The target is a Zn-ribbon domain-containing OB-fold protein from Actinomadura madurae: MSGRARLSSYVINHVPAPGYAGDVPYVIAIVQLDEGPRMITNLVDVPPDPRALPLDLPLELVIEPRGDQALPLFRPVPEARP

The starting binder is an antibody Fv: VH: EVQLEQSGAELMKPGASVKISCKATGYQSTTQFIEWIKQRPGHSLEWIGEINLVNTRKYYNEKVKGKVTFTADASSNTAYMQLSSLTSEDSAVYYCARPGTPYDYWGQGTTLTVSS VL: DIELTQSPATLSVTPGDSVSLSCRASQSVSLYFHWYQQKSHESPRLLIKYAQSSLSGIPSRFSGSGSGTDFTLSINSVETEDFGVYFCQQKFGFHDTFGGGTKLDIK

Structure prediction before any mutation:
């Protein structure tokens, strides 16, 4: 996978889901992978604010270790930050 | 607990090159991104750039193009920053930092002194 | 480059005082804005991310506000451990920039 995607849709969650250990608010997103599939994931390195989350925002993959798993998260590519 | 361990202090002559390392160790030691920051004595912090350790994409501050080269060894979770054609203006403390979730891990700093 | 201008350059306070540190950007950086503390002989420490978001492990007396071009770090009831230099950072543009710093001296 190229590690590139575009923002399809999102929600900003102000109340942590059960088992979520990170800071609130946080962003849950559907991302459109360059390879074609969509996936649900979290965005990182972005303000959790609609002003920073336009449709088709270019994203790049961030691999986050969680226990014995590695989670595919996404962040805005630096040059495309709105 | 994640640690970013940087190589030791360097004393260099003008015109030389130096390579500073930053190794991620400890709990959750896999780090995808490393940022580099310069701080001259009595000056603010200056962002140098970022390297992606997984795919080797690099983002440089335009002011450092031709001066700085990032490389990485993913198998050892180590990022490298090479500075070339050293001058006294390169004398500084250089930090590496882990971005993304939040910038709460910084290396201890590597002091570079360039003197004739 | 997006320039960040911090004011004041130095601020001397008595423990227990409440203070505000200002940072102004030369153009909008939206909320891609962070505050750091650097104590003598230490690496910087992230205090506030995205202008306003608190961090676990940072005392609640630190808070941030603002968006766009004008940002404020507030410290309610300064403690002796708070002295040091405070830097602002923007991550909106192609590359990051930092402000010149505000030195907080404890009287």
């Amino acid at each position: 996978m190229s590690g590139r995607a575009r923002l399809s849709s999102y929600v900003i969650n102000h109340v942590p889901a059960p088992g979520y250990a990170g800071d609130v608010p946080y962003v849950i997103a559907i991302v459109q992978l360059d390879e074609g599939p969509r996936m649900i994931t979290n965005l990182v390195d972005v303000p959790p604010d609609p002003r920073a989350l336009p449709l088709d925002l270019p994203l790049e993959l961030v691999i986050e270790p969680r226990g014995d798993q590695a989670l595919p998260l996404f962040r805005p590519v630096p040059e495309a930050r709105p | 607990e994640v640690q970013l361990e940087q190589s030791g202090a360097e004393l260099m002559k003008p015109g030389a090159s130096v390579k500073i390392s930053c190794k991620a160790t400890g709990y959750q030691s896999t780090t995808q991104f490393i940022e580099w920051i310069k701080q001259r004595p009595g000056h603010s912090l200056e962002w140098i750039g970022e390297i992606n350790l997984v795919n080797t994409r690099k983002y440089y501050n335009e002011k450092v193009k031709g001066k700085v080269t990032f490389t990485a060894d993913a198998s050892s979770n180590t990022a490298y920053m090479q500075l070339s054609s050293l001058t006294s203006e390169d004398s500084a403390v250089y930090y590496c930092a882990r971005p993304g979730t939040p910038y709460d891990y910084w290396g201890q700093g590597t002091t570079l002194t360039v003197s004739s | 480059d997006i320039e960040l201008t911090q004011s004041p350059a130095t601020l001397s306070v008595t423990p227990g005082d409440s203070v505000s540190l200002s940072c102004r950007a030369s153009q909008s950086v939206s909320l891609y804005f962070h505050w750091y503390q650097q104590k003598s002989h230490e690496s910087p420490r992230l205090l506030i991310k995205y202008a306003q978001s608190s961090l676990s492990g940072i005392p609640s007396r630190f808070s941030g506000s603002g968006s766009g071009t004008d940002f404020t770090l507030s410290i309610n009831s300064v403690e002796t451990e708070d002295f040091g230099v405070y830097f602002c950072q923007q991550k909106f543009g192609f590359h990051d920039t930092f402000g010149g710093g505000t030195k907080l001296d404890i009287k």

Binder residues carry H: or L: for the heavy or light chain, and target residues have no prefix. Numbering is sequential along each chain.

The heavy chain meets the target strand around Glu60 to Ile63, together with nearby Arg75. The light chain covers the Asp45 to Asp49 loop and the C-terminal tail. All structures and effects on binding described here are computed, and none has been tested experimentally.

## Candidate 1: H:N55L

Predicted affinity rises with H:N55L in CDR-H2. Neither asparagine nor leucine holds a steady target contact here, so there is no direct explanation. Elsewhere, H:Tyr27 now meets Gly67 and H:Gln28 meets Pro65. The substitution is kept.

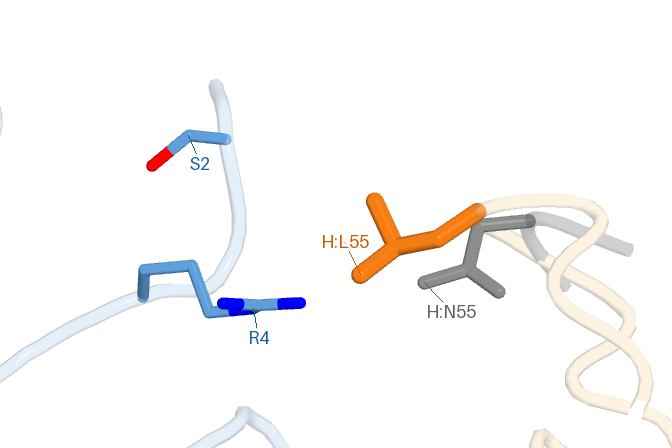
H:N55L with Ser2 and Arg4, showing the old side chain in gray, the new one in orange and target residues in blue. Each close-up shows one of several predicted models, with close polar atoms joined by dashes; some don't hold up in repeat predictions, and the text doesn't count them.

## Candidate 2: L:S54R and L:K91R

Adding L:S54R and L:K91R is expected to enhance affinity. L:Ser54 only grazes Asp23, and its replacement finds no stable partner. L:Arg91 loses the lysine's backbone hydrogen bond to Arg81 and sits near the like-charged Arg75. The benefit may instead come from a shift in pose, with new heavy-chain hydrogen bonds to Ser2, Arg4 and Asp45. Both substitutions carry forward.

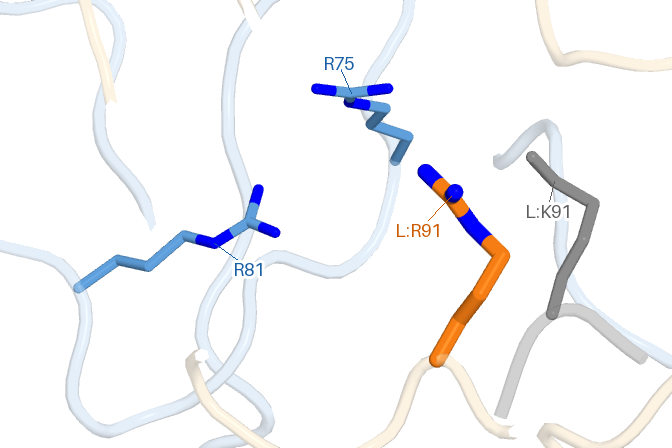
L:K91R with Arg75 and Arg81.

## Candidate 3: L:Y32L and L:Y50Q

With L:Y32L and L:Y50Q, predicted affinity falls sharply. Both tyrosines rest against Pro47 and hydrogen-bond to target backbone, L:Tyr32 at Ala52 and L:Tyr50 at Asp45 and Val46. Aromatic rings pair well with proline, and losing them probably hurts, but the candidate cannot be placed reliably on the target. The tyrosines stay.

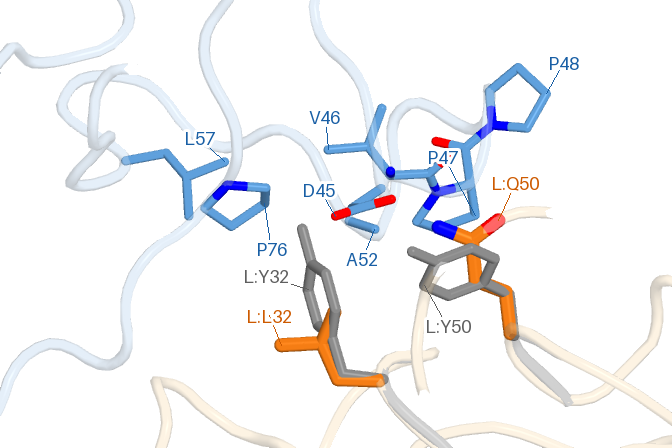
L:Y32L and L:Y50Q laid onto the earlier pose, with Asp45, Val46, Pro47 and Ala52.

## Candidate 4: L:Y50S and L:R91T

The pair L:Y50S and L:R91T is expected to reduce affinity greatly and is dropped. Threonine would remove a positive charge near Arg75, but serine is too small to cover Asp45 to Pro47 as tyrosine does. The missing ring is a plausible cause, although the binding pose is again uncertain.

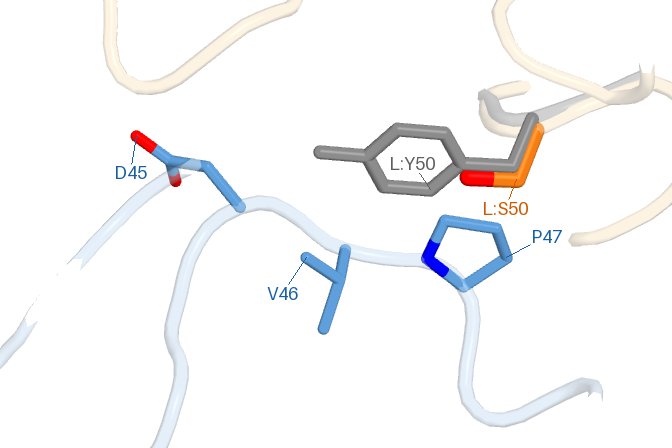
L:Y50S laid onto the earlier pose, with Asp45, Val46 and Pro47.

## Candidate 5: H:P102R and L:F92Q

Predicted affinity rises when H:P102R accompanies L:F92Q. In CDR-H3, the proline has no lasting contact, whereas arginine lies against Val44 and forms salt bridges with Asp45 and Glu64. Its long stem and charged tip suit a hydrophobic spot flanked by acids. L:F92Q gives up only a glancing touch on Pro78. The arginine's effect is not isolated, and both substitutions are retained.

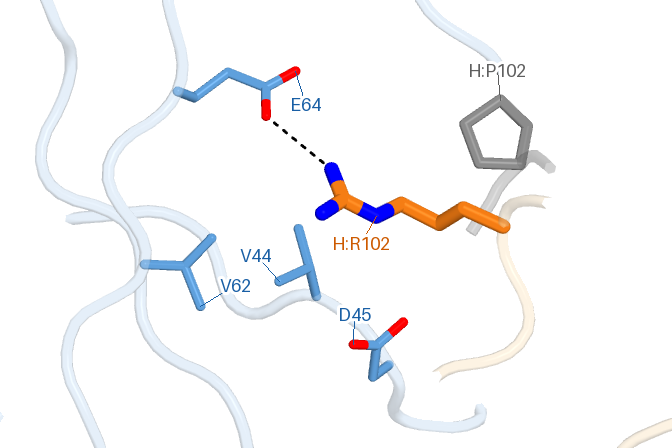
H:P102R with Val44, Asp45, Val62 and Glu64.

## Candidate 6: L:S30I and L:F94L

Together, L:S30I and L:F94L are expected to enhance affinity. L:Ile30 trades serine's hydrogen bond to the Arg51 backbone for packing against Pro82. L:Leu94 lies on Pro78 and Glu79, where phenylalanine meets Glu79 and Arg81. Aliphatic side chains may suit these nonpolar proline rings. This becomes the best design so far.

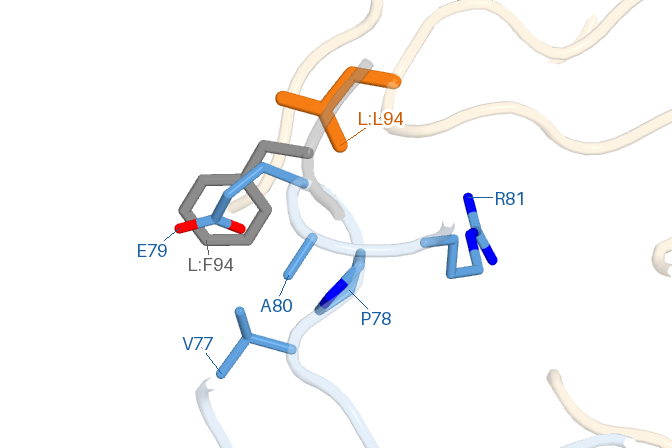
L:F94L with the target segment from Val77 to Arg81.

## Candidate 7: L:H95P and L:D96F

Combining L:H95P and L:D96F leaves predicted affinity about the same. Neither L:His95 nor L:Pro95 engages the target steadily. L:Phe96 exchanges aspartate's salt bridge with Arg81 for packing against Pro78, possibly an even trade. Neither substitution is adopted.

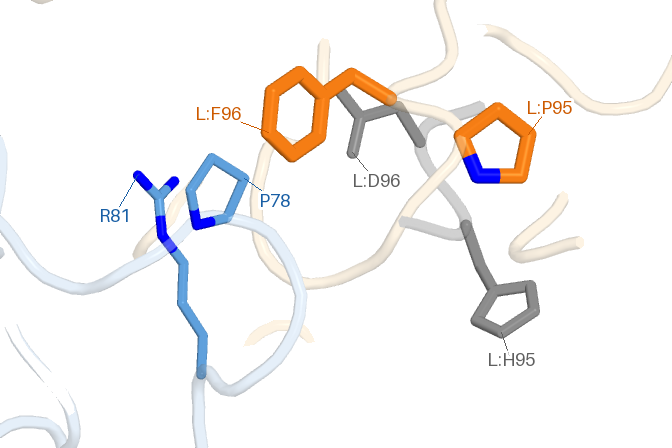
L:D96F and L:H95P with Pro78 and Arg81.

## Candidate 8: H:Q32N and L:L31Q

Predicted affinity falls steeply with H:Q32N and L:L31Q, so both are discarded. H:Gln32 hydrogen-bonds to the strand backbone at Leu61 and Ile63, while the shorter asparagine adds packing but keeps only the Ile63 bond. L:Leu31 spans Pro47, Asp49 and Arg51, whereas the more polar glutamine retains just Pro47. H:Arg102 also loses its bridge to Asp45. Either substitution could be responsible.

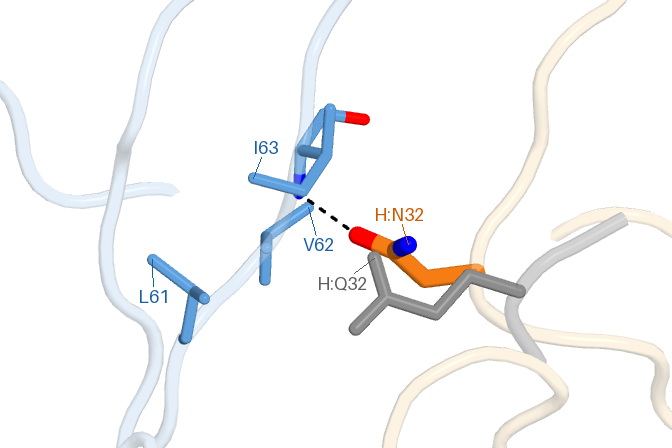
H:Q32N with Leu61, Val62 and Ile63.

## Candidate 9: H:V54L and H:D104S

Little change in affinity is expected from H:V54L with H:D104S. Leucine settles against Ile63, which valine merely brushes, while neither H:Asp104 nor its replacement has a steady target partner. The extra packing apparently adds little, and the pair is not kept.

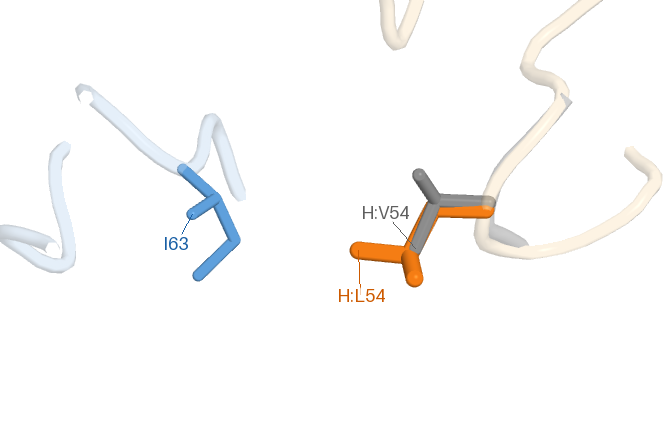
H:V54L with Ile63.

## Candidate 10: H:T101S

Predicted affinity holds level with H:T101S. Both residues hydrogen-bond to Asp45 through their own backbone, which probably explains why threonine's methyl group is dispensable. The best design so far keeps threonine.

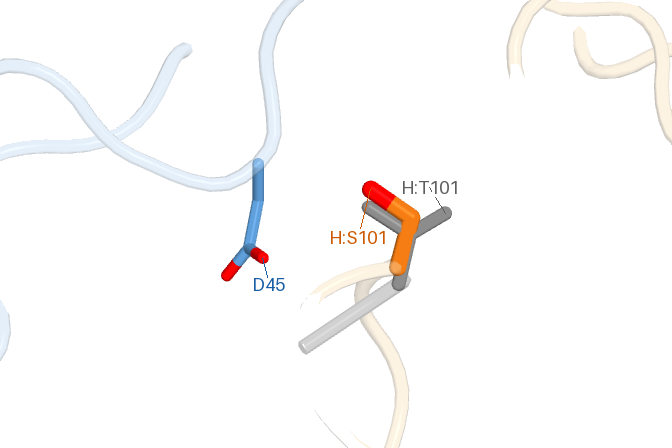
H:T101S with Asp45.

## Candidate 11: H:T31N

H:T31N makes no appreciable difference to predicted affinity and is set aside. Although this position adjoins the strand-binding H:Gln32, neither polar side chain contacts the target consistently.

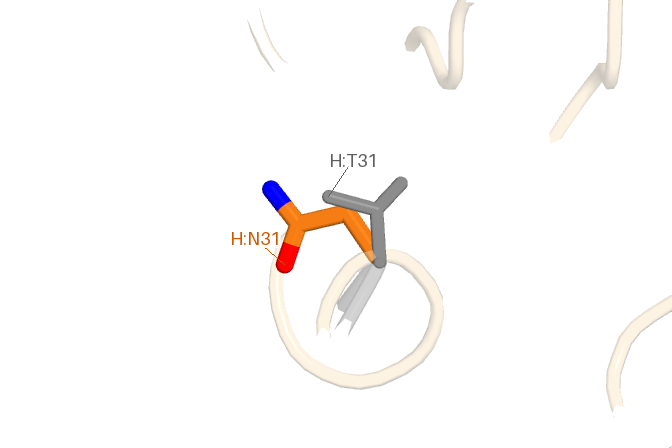
H:T31N, with no target residue close enough to draw.

## Candidate 12: H:G100S

With H:G100S, expected affinity is essentially unchanged. Glycine hardly reaches Asp45, and serine forms a hydrogen bond to it. Such a bond may only repay the cost of displacing water from both partners. Glycine remains.

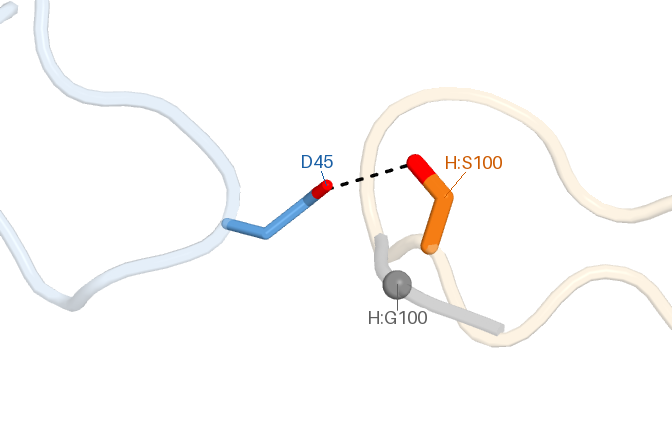
H:G100S with Asp45.

## Candidate 13: H:F33W and H:N52F

H:F33W with H:N52F is expected to reduce affinity markedly. Tryptophan keeps H:Phe33's contact with Arg75 but leaves Val62 for Glu60 and the Leu61 backbone. H:Phe52 replaces asparagine's hydrogen bond to Glu60 with packing against Leu61 and Ile63. Meanwhile, H:Gln32 loses its bond to Leu61 and H:Arg102 its bridge to Asp45, suggesting that the added bulk disturbs neighboring contacts. The pair is rejected.

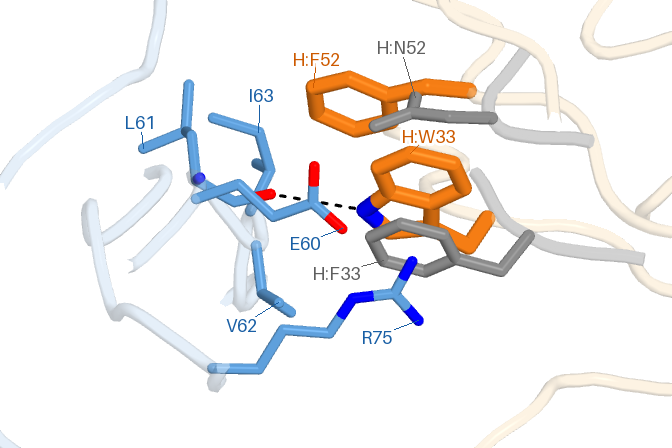
H:F33W and H:N52F with Glu60 to Ile63 and Arg75.

## Candidate 14: H:Q28F and L:I30V

Predicted affinity stays similar after H:Q28F and L:I30V. H:Phe28 rests on Pro65, where glutamine only skims Gly67. L:Val30 preserves the Pro82 contact and also meets Arg51, so a smaller branched residue seems tolerated. Neither is carried forward.

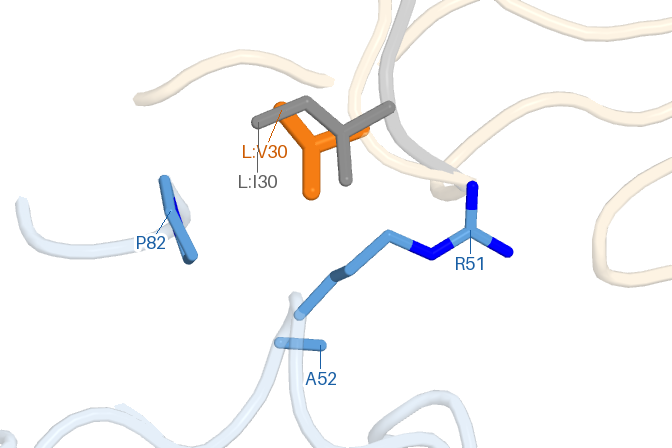
L:I30V with Arg51, Ala52 and Pro82.

## Candidate 15: L:G93T

Predicted affinity falls with L:G93T in CDR-L3. Threonine retains a hydrogen bond to Arg81 but loses glycine's backbone-to-backbone pairing with it, and L:Tyr32 leaves Pro82. Glycine may permit a loop shape that a branched residue resists. New contacts nearby apparently do not compensate, and glycine stays.

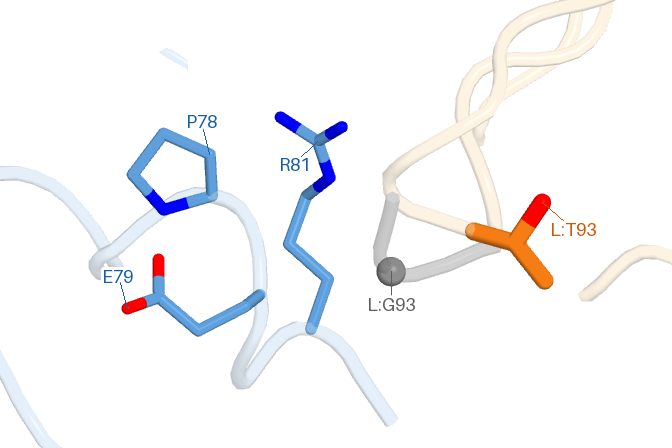
L:G93T with Pro78, Glu79 and Arg81.

## Candidate 16: L:I30Y and L:L31Q

Introducing L:I30Y and L:L31Q is expected to reduce affinity substantially. Tyrosine loses isoleucine's hold on Pro82, while glutamine leaves Pro47 and only grazes Asp49 and Arg51. The salt bridge from L:Asp96 to Arg81 also disappears. Both candidates containing L:L31Q fare poorly, which implicates it without isolating it. Neither substitution is kept.

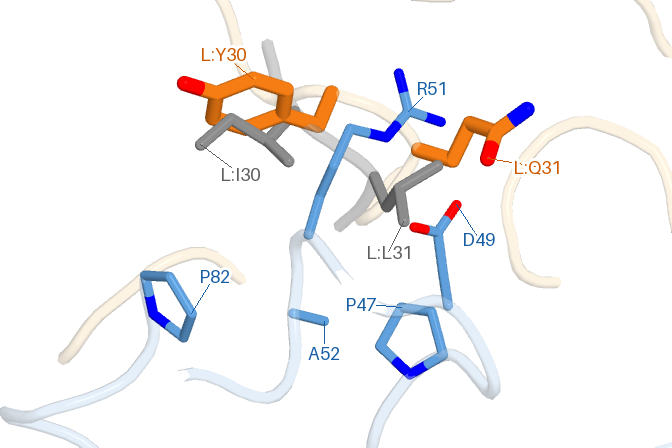
L:I30Y and L:L31Q with Pro47, Asp49, Arg51 and Pro82.

## Candidate 17: L:Y32V and L:D96E

L:Y32V and L:D96E bring a large fall in predicted affinity. In the best design so far, L:Tyr32 links Val46 and Pro47 to Arg81 and Pro82, but valine reaches only Pro47. L:Glu96 loses aspartate's salt bridge with Arg81 despite having the same charge. Both changes may loosen the grip on the tail, and both are dropped.

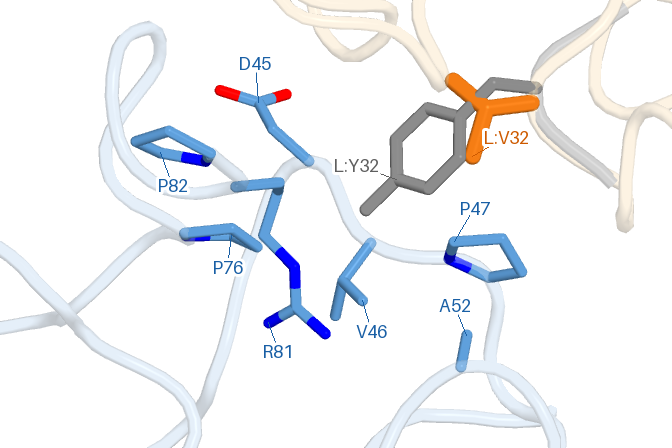
L:Y32V with Val46, Pro47, Arg81 and Pro82.

## Candidate 18: H:F33K and L:L94Y

For H:F33K with L:L94Y, predicted affinity falls heavily. Lysine gains a salt bridge to Asp45 but gives up the ring's packing against Val62 and Arg75, and puts a positive charge beside that arginine. L:Tyr94 keeps leucine's partners, Pro78 and Glu79, making lysine the likelier cause. The pair is discarded.

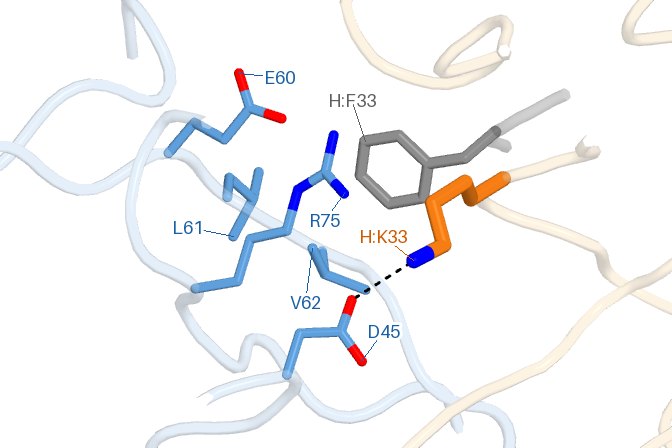
H:F33K with Asp45, Val62 and Arg75.

## The resulting design

Candidate 6 is the best overall, with predicted affinity far above the start. It carries H:N55L, H:P102R, L:S30I, L:S54R, L:K91R, L:F92Q and L:F94L, and its interface is modeled with confidence.

Its sequence is: VH: EVQLEQSGAELMKPGASVKISCKATGYQSTTQFIEWIKQRPGHSLEWIGEINLVLTRKYYNEKVKGKVTFTADASSNTAYMQLSSLTSEDSAVYYCARPGTRYDYWGQGTTLTVSS VL: DIELTQSPATLSVTPGDSVSLSCRASQSVILYFHWYQQKSHESPRLLIKYAQSRLSGIPSRFSGSGSGTDFTLSINSVETEDFGVYFCQQRQGLHDTFGGGTKLDIK

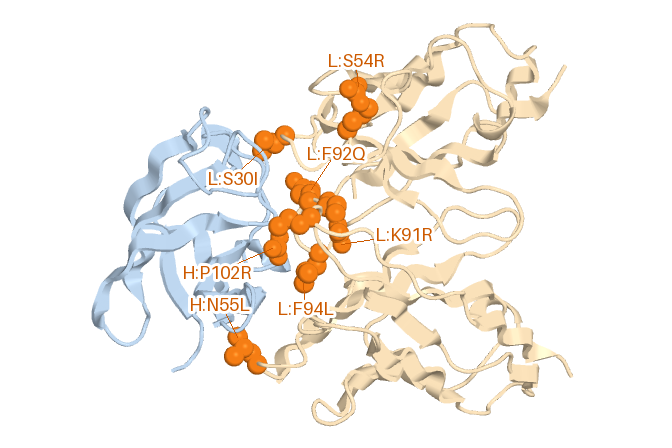
The final complex, with the target pale blue, the binder pale orange and side chains that differ from the start as orange spheres.

On the heavy chain, the predictions favor the reach of H:Gln32 to the strand backbone, the ring of H:Phe33 against Val62 and Arg75, and a small polar H:Asn52 beside Glu60. A long, positive H:Arg102 suits the space between Asp45 and Glu64.

On the light chain, they favor aromatic L:Tyr32 and L:Tyr50 with nonpolar L:Leu31 around Pro47. The target's tail is matched by aliphatic L:Ile30 and L:Leu94 on its prolines, with flexible L:Gly93 pairing with the Arg81 backbone.

Most of these preferences are inferred from paired substitutions. They argue against shrinking the tyrosines, making L:Leu31 polar, crowding the strand with larger rings or replacing H:Phe33 with a positive residue. An extra contact alone often leaves predicted affinity unchanged, so preserving these core interactions comes first.